# Reading a helix against a charged sheet: a binder for a rhodanese-related sulfurtransferase

## The surface under the binder

The binder covers a face of the target built mostly from neighboring strands, with two loops at its edges. Greasy and aromatic side chains sit in the middle of this face, and charged ones surround them. The target is a bacterial rhodanese-related sulfurtransferase, and the binder is an 88-residue miniprotein that meets it mainly through its third helix.

Target sequence: MSWLINWYKNQCDGDWEHCYGVRISSLDNPGWRLSVSLGETGLESKKFIDIEIERTESDWVHCFIKNRSFEAACGVSNLMEAIEIFRKWVEN

Starting design: QLIRGADGRLRTPEEYVERLVALGRRGAQAVDDELRALRHNSRARFVLAFKLNQRARALPEGSPEWRAVEIVLDVIDRLRKEFAHHHQ

Co-folded model of the target and the binder:
Amino acid sequence: MSWLINWYKNQCDGDWEHCYGVRISSLDNPGWRLSVSLGETGLESKKFIDIEIERTESDWVHCFIKNRSFEAACGVSNLMEAIEIFRKWVEN
Amino acid sequence: QLIRGADGRLRTPEEYVERLVALGRRGAQAVDDELRALRHNSRARFVLAFKLNQRARALPEGSPEWRAVEIVLDVIDRLRKEFAHHHQ
């Protein structure tokens, strides 16, 4: 979590955060959604290999890039795993 | 991993993608009407978007099928925002 907070802080320059951002929301399955804007971050053209992990009904993570955003959905216990996938991709 | 559609039928995500592409050729309203059956299944809507995005990347941009897939993706995103707003 602190890594994502610092990443967001580093994108904020007085302009970026008015058009872009980070969204974390609950899903009704249940689960989590993580959406991270990549516009004007230098990550827009960085290749991402789609992630589709289904271990159990409650233990799952899907990640892909769409519309200049990193998009992830996951089970109730998998939010930190989704953040870690984003971190590893950013720092790769 | 089965998804119940507006017609009451259970489909795999792959089968559902085929149905959505066909509806996308008819237009955004047909897709909208279908996807309201998934109002309370955010995982299914996300998985369908995931698979449709992969399909769009494999298609010639501007082709009829590519346009149908993009219509479906646009409706998924618009409905997600609409459904999230009503939960607030």

Structures and outcomes alike are computed: a prediction model rated the interface of each variant, and nothing was measured in a laboratory.

On the target, Leu27, Trp60, His62, Phe64, Ala72 and Ala73 form the greasy and aromatic part of the site. Asp50, Glu52 and Glu54 supply negative charge, Arg33 and Lys66 supply positive charge, and Asp28 and Asn29 form a polar loop edge. In the starting design, binder Phe46 lay over the center, while Arg43, Lys51 and Arg57 were paired with the acids. Each trial below changed two binder residues in the working design, meaning the best one so far.

## Helix 3 across the strands

Trial 1 combined p.Lys51Met/p.Asn53Leu, both on helix 3. Predicted affinity fell sharply, and the working design stayed as it was. Lys51 had formed a salt bridge with target Glu52, while Asn53 had packed against Phe64 and hydrogen-bonded to the backbone of Ile65. The model could not place either replacement dependably. A likely reason is that two greasy side chains cannot replace a charge pair and a polar contact.

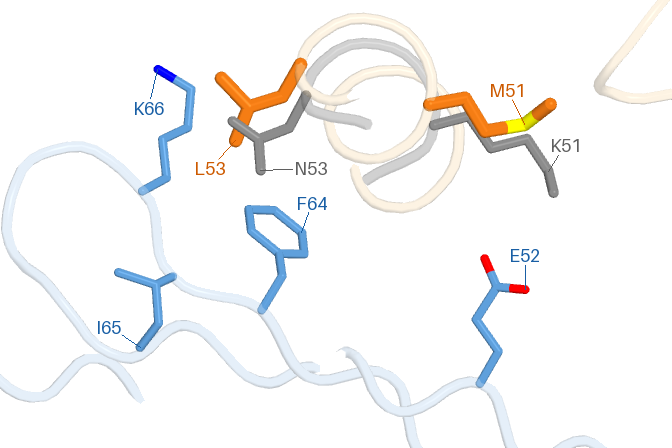
Close-up of p.Lys51Met and p.Asn53Leu, with the old side chains in gray, the new ones in orange, and target residues Glu52, Phe64, Ile65 and Lys66 in blue. The close-ups each come from a single predicted structure, whose polar contacts are dashed; some don't hold up in repeat predictions, and the text doesn't count them.

Trial 2 tested p.Asn41Thr/p.Arg43Val, at the loop before helix 3 and near the helix's start. This pair was predicted to be strongly deleterious and was not kept. Asn41 had hydrogen-bonded to target Asn29. Arg43 had done more, packing on Asn29 and Trp60, pairing with Glu54 and bonding to the backbone of Glu57. Neither new residue had a trustworthy position. Valine carries no charge to offer Glu54, which probably contributed.

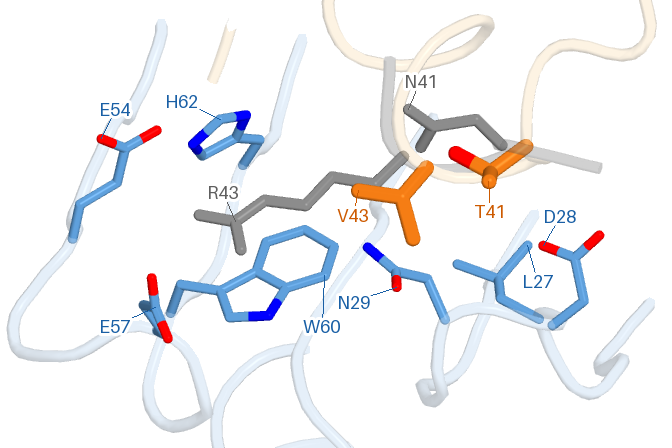
Close-up of p.Arg43Val and p.Asn41Thr, with target residues Asn29, Glu54, Glu57 and Trp60 among those drawn.

Trial 3 paired p.Asn41Ser with p.Phe50Ile. Computed binding went down, though less drastically, and the working design was unchanged. Ser41 kept the hydrogen bond to target Asn29. Phe50 had packed on Asp50, Ile51, Glu52, Cys63 and Phe64; Ile50 still touched Asp50, Glu52 and Phe64 and added His62. Elsewhere, binder Arg43 lost its packing on Asn29. These modest shifts do not clearly explain the drop.

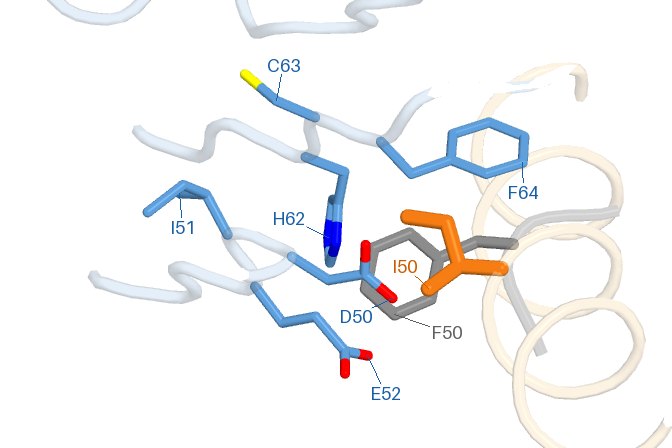
Close-up of p.Phe50Ile, with target residues Asp50, Ile51, Glu52, His62, Cys63 and Phe64.

## The polar loop edge and the acidic strands

Trial 4 introduced p.His40Val/p.Ser42Val, next to the target's polar loop. The modelled interaction became much weaker, so neither mutation was carried forward. His40 had made only marginal contact with target Asp28. Ser42 had packed on Leu27, hydrogen-bonded to Asp28, and used its backbone to bond with Asp28 and Asn29. No reliable placement emerged for either valine. Greasy, branched side chains are probably a poor match for this polar edge.

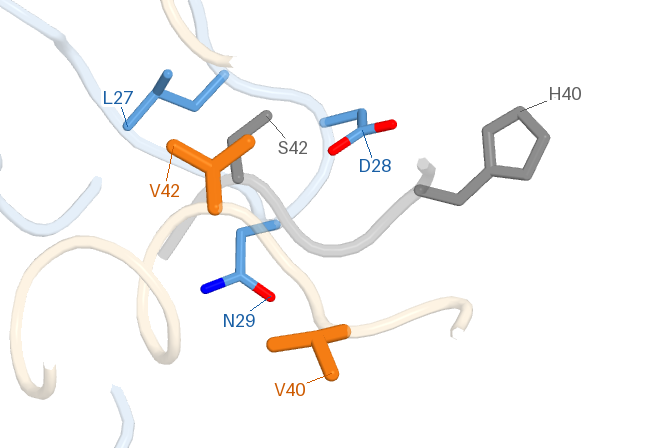
Close-up of p.Ser42Val and p.His40Val, with target residues Leu27, Asp28 and Asn29.

Trial 5 brought in p.Ala6Lys/p.Phe50Ala. The pair was predicted to be beneficial and became the new working design. Position 6, in a loop, had no steady target contact before or after. At position 50, the broad contact made by phenylalanine shrank to packing on target Phe64 alone. One plausible reading is that a large greasy ring was poorly suited to a spot beside Asp50 and Glu52, but the two mutations were not separated.

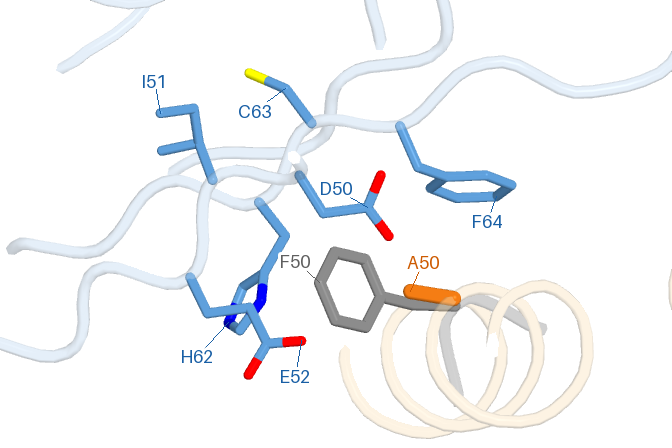
Close-up of p.Phe50Ala, with target residues Asp50, Ile51, Glu52, His62, Cys63 and Phe64.

Trial 6 added p.Arg43Lys/p.Ala49Glu. Computed binding improved again, and both mutations joined the working design. Lys43 gave up the bond to the backbone of target Glu57 but kept the salt bridge with Glu54, the packing on Asn29 and Trp60, and its own backbone bond to Asn29. Ala49 had only grazed Phe64, whereas Glu49 packed on Phe64 and Lys66. Binder Glu70 lost a salt bridge with Lys66, while Phe46 now touched Arg33. The opposite charges of Glu49 and Lys66 may have helped, although the share of each mutation is unknown.

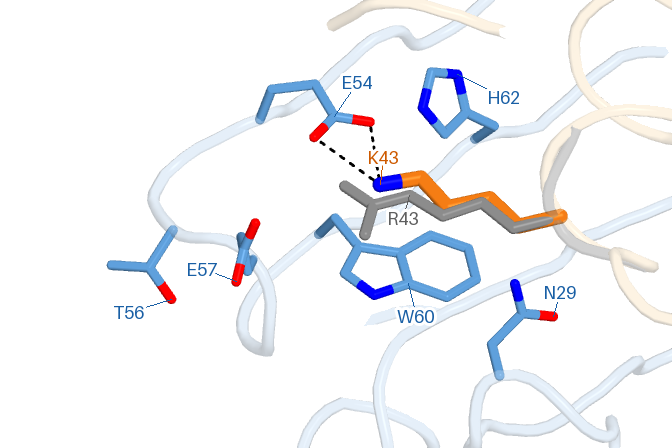
Close-up of p.Arg43Lys, with target residues Asn29, Glu54, Thr56, Glu57, Trp60 and His62.

## The greasy center around Phe64

Trial 7 tried p.Asn41Phe/p.Phe46Met. Predicted affinity decreased steeply, and the working design was retained. Asn41 had hydrogen-bonded to target Asn29. Phe46 had packed on Arg33, His62, Phe64, Glu71, Ala72 and Ala73, the widest contact in the interface. The model was unsure where both new side chains belonged. Methionine is greasy but lacks an aromatic ring, and phenylalanine cannot supply the polar group lost at position 41; either change could have hurt.

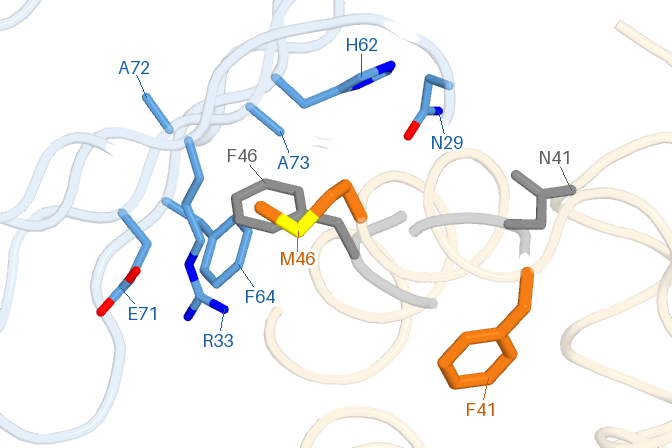
Close-up of p.Phe46Met and p.Asn41Phe, with target residues Asn29, Arg33, His62, Phe64, Glu71, Ala72 and Ala73.

Trial 8 made p.Phe46Ile/p.Glu49Ser. It too was predicted to be strongly deleterious and was set aside. Ile46 touched only target Leu27, Phe64 and Ala73, and Ser49 had little more than a brush with Lys66. Binder Arg57 lost its salt bridge with Asp50, and Leu73 and Arg80 lost their packing on Lys66 and Arg33. Gln1 gained contact with Glu54. Isoleucine is smaller than phenylalanine and probably covers the center less well.

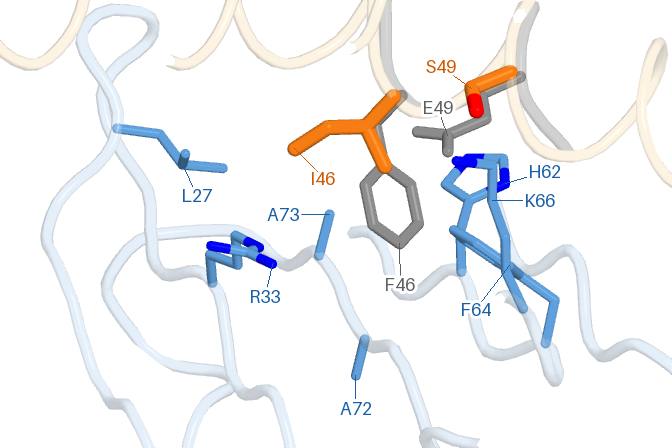
Close-up of p.Phe46Ile and p.Glu49Ser, with target residues Leu27, Arg33, His62, Phe64, Lys66, Ala72 and Ala73.

## From Asp28 to Asp50

Trial 9 joined p.Ser42Leu with p.Ala50Lys. The modelled interaction weakened, and the working design stood. Leu42 kept its backbone bonding at the loop and packed on target Leu27 and Asp28, but lost the side-chain hydrogen bond to Asp28. Lys50 gained a good deal: a salt bridge with Glu52, hydrogen bonds to His62 and the backbone of Ile51, and packing on Asp50 and Phe64. A greasy leucine beside charged Asp28 may have been the costlier change, but this pair alone cannot show it.

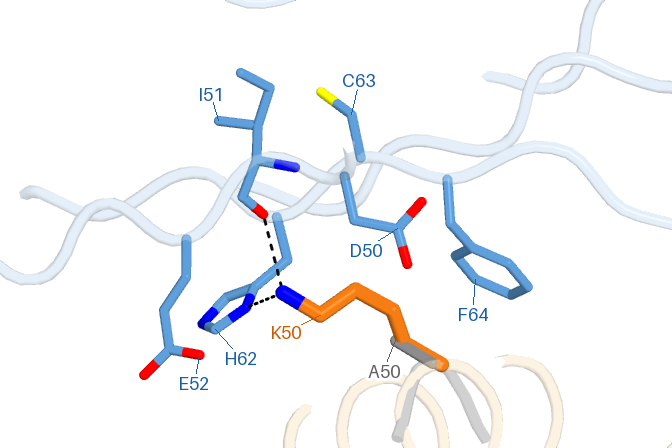
Close-up of p.Ala50Lys, with target residues Asp50, Ile51, Glu52, His62, Cys63 and Phe64.

Trial 10 changed p.Val47Thr/p.Arg57Ser. Computed binding declined, so neither mutation was adopted. Thr47 still packed on target His62 and even gained a hydrogen bond to it. Arg57 had formed a salt bridge with Asp50, and Ser57 made no steady contact. Losing that positive charge opposite an acid is the likelier cause.

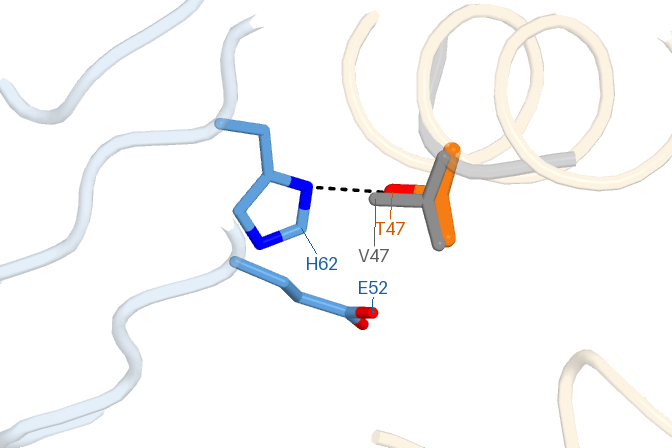
Close-up of p.Val47Thr, with target residues Glu52 and His62.

## The center again, and its charged rim

Trial 11 placed p.Phe46Asp/p.Leu73Tyr, on helices 3 and 4. Predicted affinity collapsed, and the working design remained. Phe46 had its wide contact over the greasy center, and Leu73 had packed on target Lys66. Neither replacement settled into a believable position. Putting a negative charge among greasy residues and close to Glu71 is a probable source of trouble.

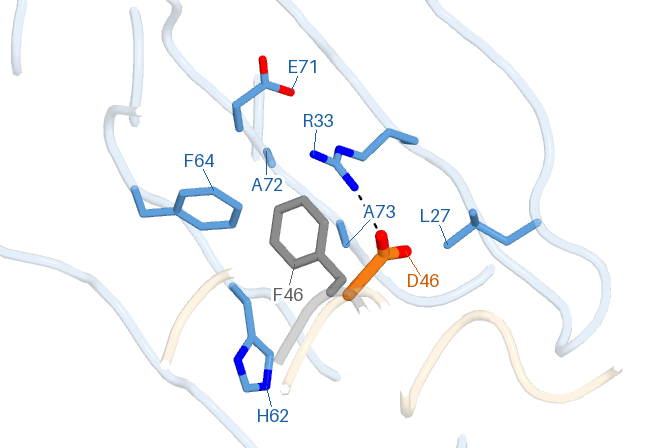
Close-up of p.Phe46Asp, with target residues Leu27, Arg33, His62, Phe64, Glu71, Ala72 and Ala73.

Trial 12 tested p.Lys43Arg/p.Asn53Gln. This combination was predicted to be deleterious and was dropped. Arg43 kept every contact of Lys43 and regained the bond to the backbone of target Glu57. Gln53 packed on Phe64 and Lys66 but lost the hydrogen bond that Asn53 had made to the backbone of Ile65. Glu49 gained a salt bridge with Lys66, while Gln54 and Leu73 lost packing on Asp50 and Lys66. The longer glutamine may fit less well, though the mixed contacts leave this open.

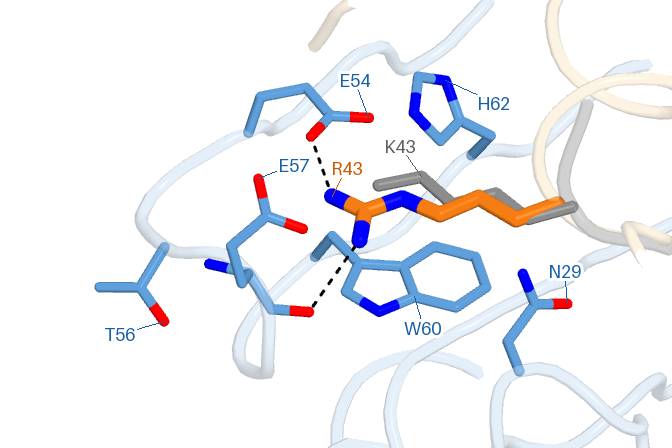
Close-up of p.Lys43Arg, with target residues Asn29, Glu54, Thr56, Glu57, Trp60 and His62.

Trial 13 combined p.Gln1Glu with p.Phe46Leu. Computed binding went down by a large margin, leaving the working design in place. Glu1 put a negative charge near target Glu54. Leu46 packed on Leu27, Arg33 and Ala73 but no longer on His62, Phe64, Glu71 or Ala72. Glu49 gained a salt bridge with Lys66, which evidently did not make up the difference. Loss of the aromatic ring is a reasonable suspect, with like-charge repulsion a possible addition.

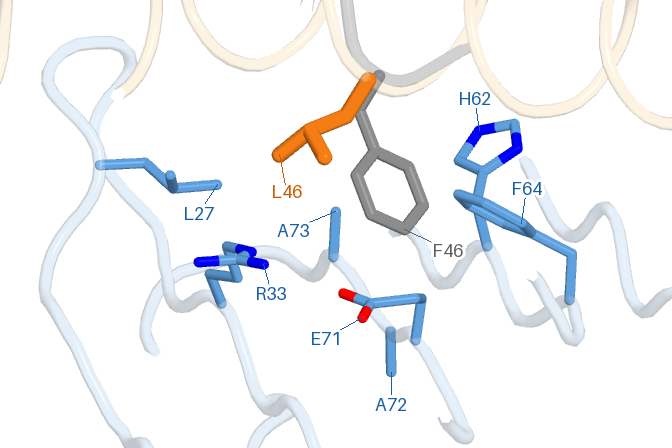
Close-up of p.Phe46Leu, with target residues Leu27, Arg33, His62, Phe64, Glu71, Ala72 and Ala73.

## Back to positions 50, 42 and 43

Trial 14 set p.Gln1Asn beside p.Ala50Lys. The change was predicted to be neutral, and the working design was kept. Asn1, like Gln1, only skimmed target Glu54. Lys50 again paired with Glu52, bonded to His62 and the backbone of Ile51, and packed on Asp50, His62 and Phe64. The contacts do not explain why so many additions brought no predicted gain.

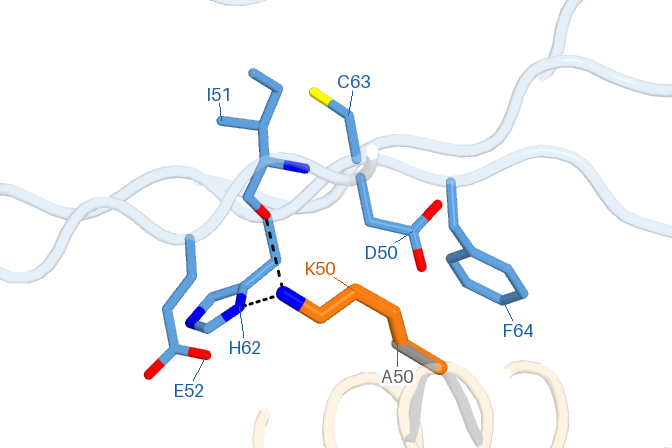
Close-up of p.Ala50Lys, with target residues Asp50, Ile51, Glu52, His62, Cys63 and Phe64.

Trial 15 made p.Ser42Gly/p.Gln88Met. Predicted affinity was essentially unchanged, and neither mutation was carried forward. Position 88 had no steady target contact either way. Gly42 lost the side-chain contacts with target Leu27 and Asp28 but kept a backbone bond to Asn29, and binder His40 gained a hydrogen bond to Asp28. That new bond may have compensated for the loss.

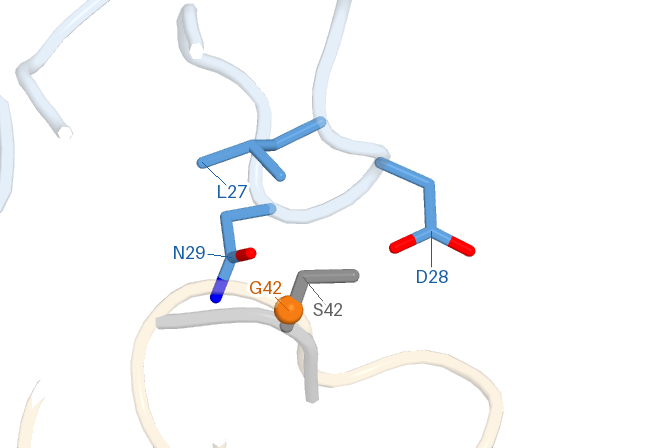
Close-up of p.Ser42Gly, with target residues Leu27, Asp28 and Asn29.

Trial 16 applied p.Lys43Leu/p.Phe46Asn. The modelled interaction became far weaker, and the working design was left as it stood. Lys43 had paired with target Glu54 and packed on Trp60, and Phe46 had covered the greasy center. The model had no firm position for either new residue. Leucine removes a charge and asparagine removes an aromatic ring, so both probably hurt.

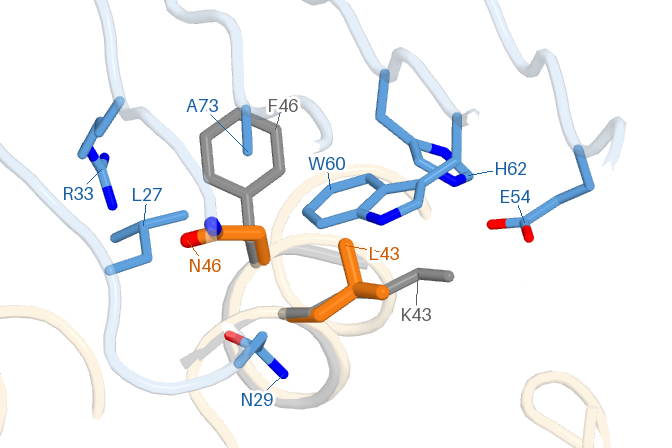
Close-up of p.Lys43Leu and p.Phe46Asn, with the variant laid onto the earlier design's pose and target residues including Arg33, Glu54, Trp60 and His62.

## The best design

The best design overall was the one reached in trial 6, carrying p.Ala6Lys/p.Arg43Lys/p.Ala49Glu/p.Phe50Ala. Its predicted binding was far better than that of the starting design, and its interface was modelled with confidence.

Best design: QLIRGKDGRLRTPEEYVERLVALGRRGAQAVDDELRALRHNSKARFVLEAKLNQRARALPEGSPEWRAVEIVLDVIDRLRKEFAHHHQ

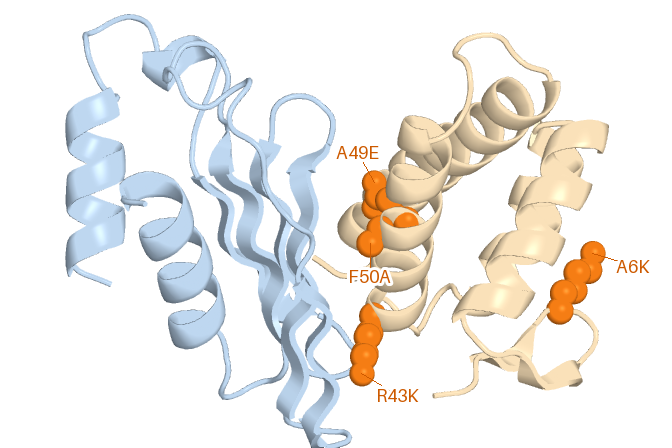
The whole final complex, with the target in pale blue, the binder in pale orange, and the side chains that differ from the start shown as orange spheres.

## What this target wants from a binder

The predictions favor an aromatic anchor at binder position 46, over target His62, Phe64, Ala72 and Ala73. Methionine, isoleucine, leucine, aspartate and asparagine all came with large predicted losses. Each had a partner mutation, but the pattern is consistent, so phenylalanine is the residue to keep.

Around that anchor, they favor positive charge facing the target's acids. Position 43 calls for lysine or arginine opposite Glu54, since both greasy replacements there accompanied steep drops. Lysine was in the better design of both comparisons with arginine, though never tested alone. Lys51 opposite Glu52 and Arg57 opposite Asp50 also look worth keeping, each on the evidence of one paired trial. Glutamate at position 49, near Lys66, is a reasonable but unisolated choice.

Position 50 seems to want something other than a greasy side chain of real size: alanine arrived with a gain, and lysine in its place was neutral in one pair and part of a loss in another. At position 42, small residues are the safer choice, as serine and glycine scored alike while valine and leucine appeared in weaker variants. Asparagine suits positions 41 and 53, where every replacement came with a predicted loss, though always alongside another mutation.

The main things to avoid are greasy side chains where the target presents charge or a polar loop, and polar or acidic ones over its greasy center. Extra contacts alone are a poor guide, as lysine at position 50 showed.